The surface that the binder covered on its target, a DUF882 domain-containing protein from Gammaproteobacteria, was made up of several loops, neighbouring strands and a stretch of helix. The binder was a 63-residue minibinder that laid two helices across this site. All structures and outcomes described here were predicted by computation, and none was measured.

Target sequence: MDGLDTQRRRFLLGGAACIVAASLPKAAFALPLASGEPRELAMTSINTGEHLNVCYFNGQKYLEDELKLLNNLCRDHRRNVSTDMDEKLYDQLTAIYQQVGAKNPITMISGYRSPATNEMLRKNGGGQAKKSYHMTGQALDFYIEGVPLADIRNAARSLKAGGVGYYPNSGFVHIDTGPVRTW

Starting binder sequence: MTPLERVRALMRLTKRIMRIMVRRLIRIMRRGVSQRAGTAYEIFVEIMRQLEEMLQRRERELQ

This is the structural model for those sequences.
């Protein structure tokens, strides 16, 4: 009896620890965005020349119709296919934009990359595009005219919100909603 | 020239080429140019991005 009770308590404590660890909030870390305030993005797609300025978060919830406009702007223009971009990617952009004090729209170089486009680029680029957060709608390559690229990089890195790639010779910064990492 | 100096010279050249090409293509794209120009630009940018990533990796290895 005592042995079984001890094992049950250890098992239950182990199970409770697992449940507590599993139930620890994966709550969105708090980006440096004002609570309860609307979130707006002004973006231009370099590949299509399209311009968009929308409020995609009203202070309490994401606005689905406005997100669809952003998702369409970020679409794979070669295939004319969009995906549901990660809203947290847009939140990273908004936080970066505010932090660097930008005056010009965000210029997007690359957003969603369909499997077909990714395969075409692999065959033509010679580089091995592995699994990419662009293929899951979780990445964006961009710059902001009038803002030093290093400032964009530093702002993005300060968020600790995902991957940040610095391409100063190619003229853009990559952000994603994957693991926190930099290059 | 040392290997490190060679890599950094290539990175500077990449920057110059990319700056010229991006500015030209941005102006063209904003005026609603053909899909072929957009496709060529996208391939060019991807190739240059991959080259830069390789050079950055090589630079870190040589430091």
């Amino acid at each position: 009896m005592d042995g079984l009770d001890t094992q049950r308590r250890r098992f239950l404590l182990g199970g409770a620890a697992c449940i507590v660890a599993a139930s620890l909030p994966k709550a969105a870390f708090a980006l440096p965005l004002a609570s309860g305030e609307p979130r707006e993005l002004a973006m231009t797609s370099i590949n299509t020349g399209e311009h968009l300025n929308v409020c995609y978060f009203n202070g309490q919830k994401y606005l689905e119709d406005e997100l669809k406009l952003l998702n369409n702007l970020c679409r794979d223009h070669r295939r004319n296919v969009s995906t549901d971009m990660d809203e947290k990617l847009y939140d990273q952009l908004t936080a970066i934009y505010q932090q660097v004090g930008a005056k010009n729209p965000i210029t997007m170089i690359s957003g969603y990359r369909s499997p077909a486009t990714n395969e075409m680029l692999r065959k033509n680029g010679g580089g091995q595009a592995k699994k990419s957060y662009h293929m899951t709608g979780q990445a964006l390559d961009f710059y902001i005219e009038g803002v030093p690229l290093a400032d964009i990089r530093n702002a993005a890195r300060s968020l600790k919100a995902g991957g940040v790639g610095y391409y100063p010779n190619s003229g853009f910064v990559h952000i994603d909603t994957g693991p926190v990492r930099t290059w | 020239m040392t290997p490190l100096e060679r890599v950094r010279a290539l990175m500077r050249l990449t920057k110059r080429i990319m700056r010229i090409m991006v500015r030209r293509l941005i102006r063209i794209m904003r005026r609603g140019v053909s899909q072929r120009a957009g496709t060529a630009y996208e391939i060019f940018v991807e190739i240059m991005r991959q080259l830069e990533e390789m050079l950055q990796r090589r630079e870190r290895e040589l430091q």

In the starting model, binder helix 1 ran from the target loop holding Asn169 and Ser170 to the one holding Ile46 and Asn47. Helix 2 came back past the target's His77, Arg113, Met120 and Leu121 and reached its aromatic Tyr167 and Phe172. Each trial made one swap in the working design, meaning the best binder up to that point.

Trial 1 made the swap Gln50Arg in helix 2, where the glutamine had hydrogen-bonded to the backbone of target Gly127. The predicted effect was probably negative, and the starting design stayed in place. The variant could not be positioned reliably on the target. A longer, charged side chain may have been a poor match for that backbone contact.

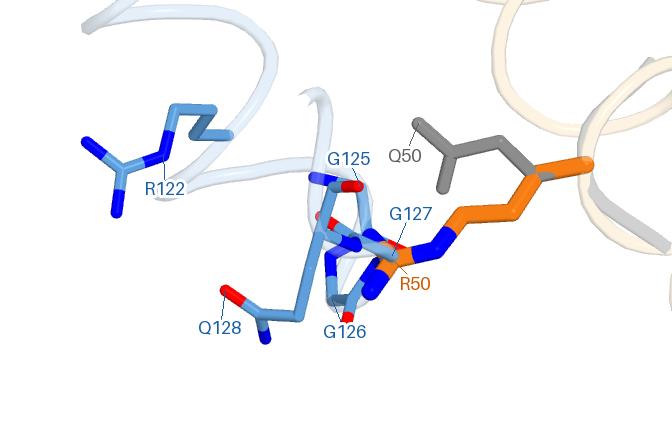
Gln50Arg is overlaid on the earlier pose near target Gly126, Gly127 and Gln128, with the old side chain in gray, the new one in orange and target residues in blue. Dashes in these pictures mark polar contacts in a single prediction; only those that persist from model to model count as bonds in the text.

Trial 2 tested Met29Gln in helix 1, where the methionine had rested against target Ile46 and Asn47. The modelled interaction got much stronger, and this variant became the working design. Gln29 hydrogen-bonded to the backbone of target Asn47. Binder Val22 and Leu25 also settled against target Ile46, and binder Met11 reached target Asn169, although the salt bridge from binder Glu46 to target Arg113 was lost. The amide probably satisfied a polar backbone group that methionine could not, helping to seat the whole helix.

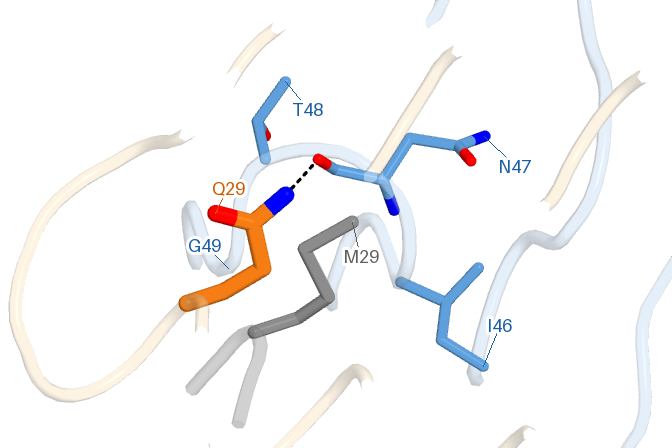
Met29Gln is shown beside target Ile46, Asn47, Thr48 and Gly49.

In trial 3, Arg49Glu reversed the charge of a helix 2 residue that had lain against target Tyr167 and Phe172 and hydrogen-bonded to the tyrosine. Predicted binding was reduced, so the arginine stayed. Glu49 still touched both rings, and it formed a salt bridge with target Arg113 and a hydrogen bond to target His134, but it sat close to the target's negatively charged Asp141. The binder shifted, and its Met11, Thr14 and Lys15 left target Asn169. Repulsion and displacement may together have outweighed the new bonds.

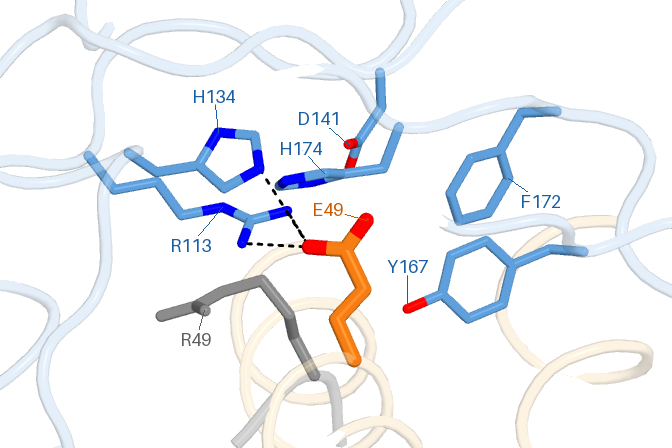
Arg49Glu is shown with the old binder overlaid on the new pose, among target Arg113, His134, Asp141, Tyr167 and Phe172.

Trial 4 introduced Gly38Leu in helix 2, where the glycine had only grazed target Asn47 and His77. The swap was predicted to be roughly neutral and was not carried forward. Leucine made fuller contact with both residues, but other contacts were traded: binder Thr39 met target Met120, for example, while binder Tyr41 left target Ile46. The gains and losses seemed to cancel.

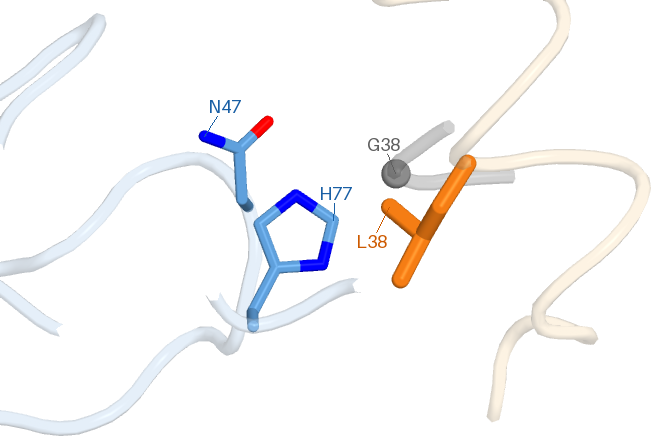
Gly38Leu is drawn with target Asn47 and His77.

Trial 5 examined Glu53Trp. This helix 2 glutamate had leaned on target Tyr167 and hydrogen-bonded to it. The predicted effect was strongly negative, and Glu53 was retained. No dependable arrangement of the complex emerged, so the tryptophan's contacts were unknown. Its bulky ring plausibly crowded the tyrosine while removing an acceptor for the tyrosine's hydroxyl.

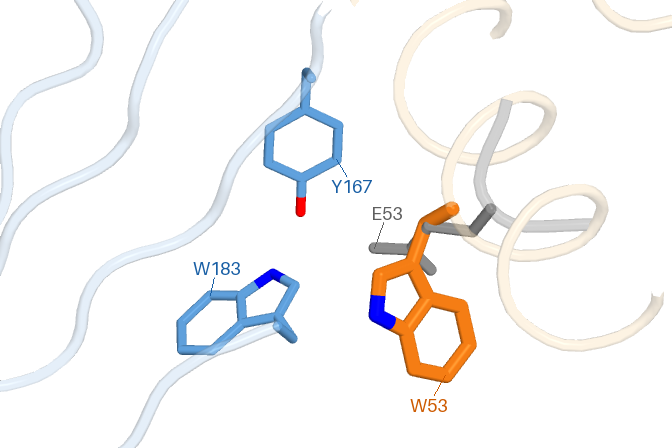
Glu53Trp appears alongside target Tyr167 and Trp183.

Trial 6 changed the adjacent position with Glu52His. The glutamate had fitted against target Tyr167 and Asn169, hydrogen-bonding to both the backbone and the side chains of target Asn169 and Ser170. The modelled interaction got far weaker, and the swap was dropped. The binder's placement became uncertain, perhaps because a mostly neutral ring could not reproduce the way a carboxylate accepts hydrogen bonds from several directions.

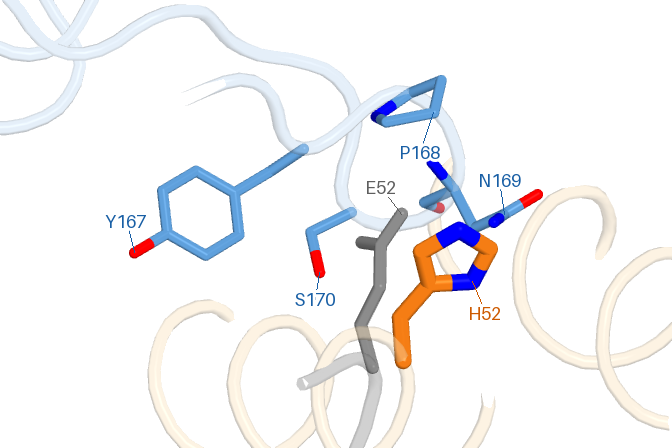
Glu52His is superimposed on the earlier pose beside target Tyr167, Pro168, Asn169 and Ser170.

In trial 7, Glu52Asp shortened that same side chain, the partner of target Tyr167, Asn169 and Ser170, while keeping its charge. Predicted binding was reduced, though less than with histidine, and glutamate stayed. Asp52 made the same kinds of contact with the same residues, so those contacts did not explain the loss. One possibility was that the shorter reach forced a less favorable seating, since binder Val33 left target Thr48 at the other end of the interface.

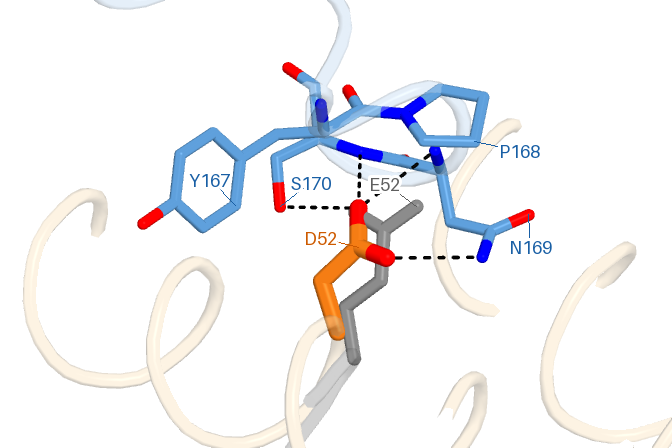
Glu52Asp is shown at the target segment from Tyr167 to Ser170.

Trial 8 placed Glu42Pro in helix 2, replacing a residue that had hydrogen-bonded to target His77 and touched target Leu121. The swap was predicted to be deleterious and was set aside. Proline lay against His77 without that bond, although the backbone of binder Gly38 picked one up. Proline also lacks the backbone NH that holds a helix together, so local strain may have added to the cost of losing the carboxylate.

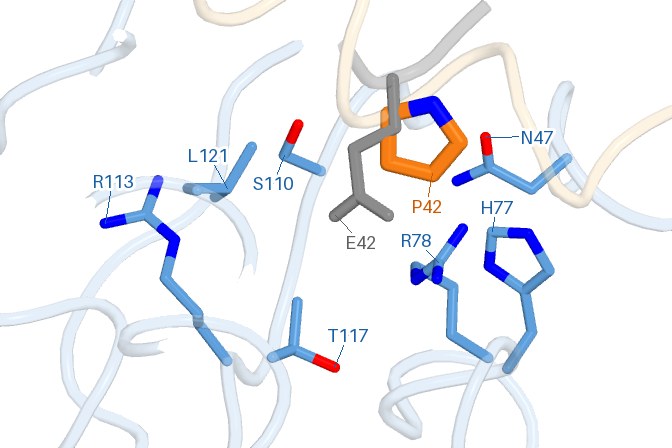
Glu42Pro is drawn among target residues including His77, Arg78, Arg113 and Leu121.

Trial 9 tested Glu52Tyr, putting a large aromatic side chain where glutamate had bonded to the target's Asn169 and Ser170. Predicted binding was greatly reduced, leaving the working design as it was. As with histidine, the model gave no trustworthy placement. Taken together, the three replacements suggested that this loop needed a carboxylate, ideally at glutamate's reach.

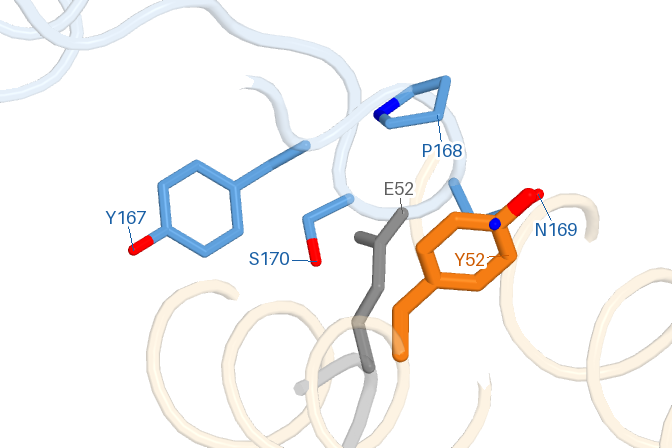
Glu52Tyr is overlaid on the earlier pose next to target Tyr167, Pro168, Asn169 and Ser170.

Trial 10 made the swap Glu46Tyr in helix 2, where the working design's glutamate had rested on target Leu121. The modelled interaction got much weaker, and Glu46 was kept. The tyrosine lay against target Arg113 instead, while binder Met11, Val33 and Gln35 lost their respective contacts with target Asn169, Thr48 and His77. Losses so far apart suggested that the ring had disturbed the overall fit. Removing a negative charge near the arginine may also have mattered.

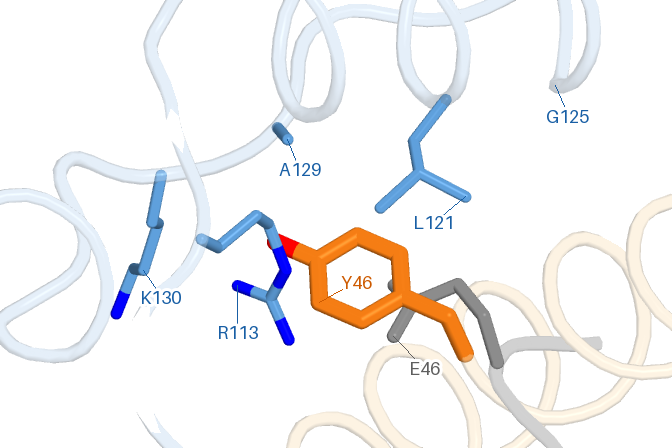
Glu46Tyr is shown with target Arg113, Leu121, Gly125, Ala129 and Lys130.

In trial 11, Ile47Ala trimmed a helix 2 side chain that had only brushed target Asn124 and Gly125. The predicted effect was negative, so isoleucine remained. Alanine made no lasting contact with the target, and binder Gln35 lost its hydrogen bond to the backbone of target His77. The sparse contacts explained little, though the isoleucine's bulk may have helped steady the binder against the target helix.

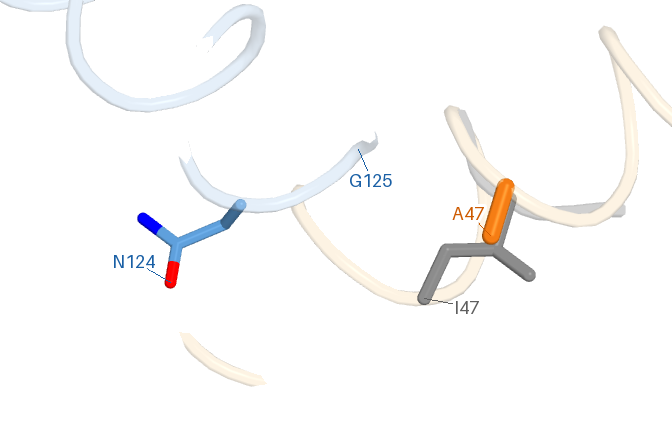
Ile47Ala appears next to target Asn124 and Gly125.

Trial 12 introduced Met18Glu in helix 1, where the methionine had sat against target Ser170. The swap was predicted to be highly deleterious and was not adopted. The complex had no reliable geometry to inspect. A new carboxylate might have been costly to bury there, especially with binder Glu52 already engaging the same serine.

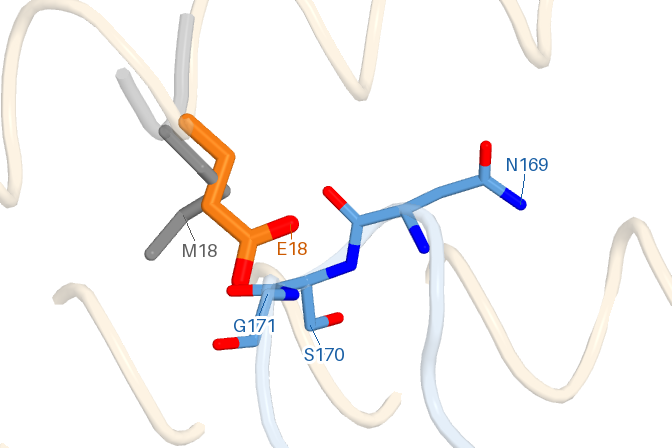
Met18Glu is superimposed on the earlier pose near target Asn169, Ser170 and Gly171.

Trial 13 examined Val22Arg, one turn along helix 1, where the valine had touched target Ile46. Predicted binding was improved, and Arg22 joined Gln29 in the working design. The arginine kept the Ile46 contact, extended to target Tyr143 and Gly171, and hydrogen-bonded to the backbone of target Ser170 and Gly171. Its hydrocarbon stem apparently did the valine's job while its tip reached carbonyls beyond the valine's range.

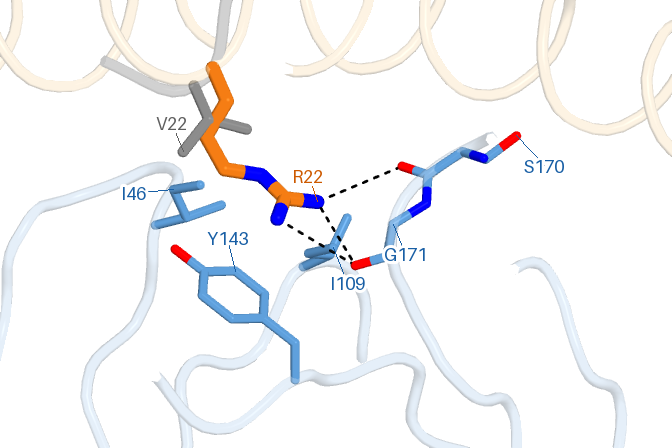
Val22Arg is drawn with target Ile46, Ile109, Tyr143, Ser170 and Gly171.

Trial 14 tested Thr14His, also in helix 1, where the threonine had lain against target Asn169. The modelled interaction got stronger, and the swap was carried forward. Histidine preserved that contact and added a hydrogen bond to target Ser170, which lost its bond to the backbone of binder Met48. The ring likely suited this spot because it could cover one loop residue while bonding to the next.

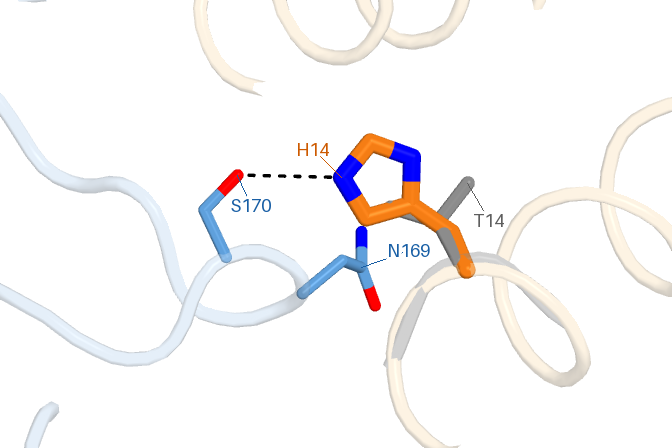
Thr14His is shown beside target Asn169 and Ser170.

In trial 15, Tyr41Leu replaced a helix 2 ring that had pressed against target Ile46. The predicted effect was strongly negative, and the tyrosine was retained. Leucine held no consistent contact with the target, and binder Arg22 also came away from Ile46. Hydrophobic character alone appeared insufficient, and the ring's reach and shape probably supported the cluster around that isoleucine.

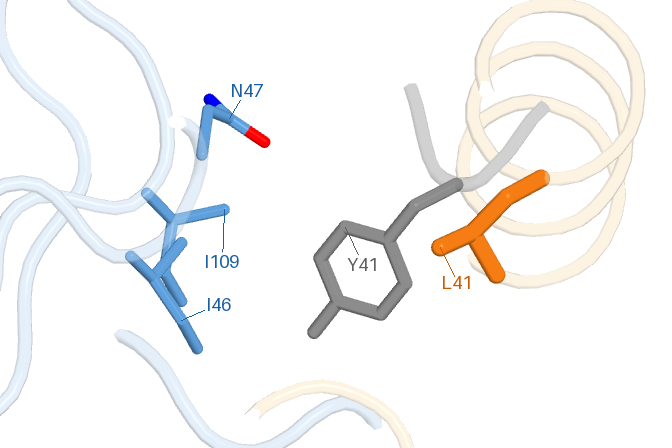
Tyr41Leu appears with target Ile46, Asn47 and Ile109.

The best design overall combined Met29Gln, Val22Arg and Thr14His, all in helix 1. Its predicted binding was greatly improved over the start, and its interface was modelled with confidence.

Final binder sequence: MTPLERVRALMRLHKRIMRIMRRRLIRIQRRGVSQRAGTAYEIFVEIMRQLEEMLQRRERELQ

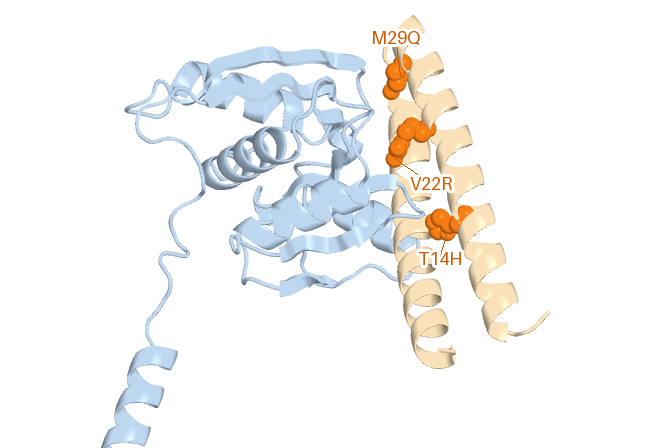
The whole final complex is shown with the target in pale blue, the binder in pale orange and the side chains from Thr14His, Val22Arg and Met29Gln as orange spheres.

The predictions favored a binder that held two target patches at once. At the target segment from Tyr167 to Phe172, they preferred a full-length glutamate at binder position 52, with binder Arg49 and Glu53 hydrogen-bonding to the tyrosine. From helix 1, that patch was best served by a hydrogen-bonding histidine at 14, an uncharged methionine at 18 and a long arginine at 22 that reached the target backbone. At target Ile46 and Asn47, they favored an aromatic tyrosine at binder position 41 and an amide at 29. Between the patches, they preferred binder Glu42 by target His77, binder Glu46 near target Arg113 and the bulk of binder Ile47 by the target helix.

The predictions disfavored rings in place of the binder's glutamates at 46, 52 and 53, new acids at 18 and 49, proline at 42, smaller side chains at 41, 47 and 52, and probably arginine at 50. The swaps they rewarded all stayed in touch with an existing target partner while adding hydrogen bonding to a nearby loop.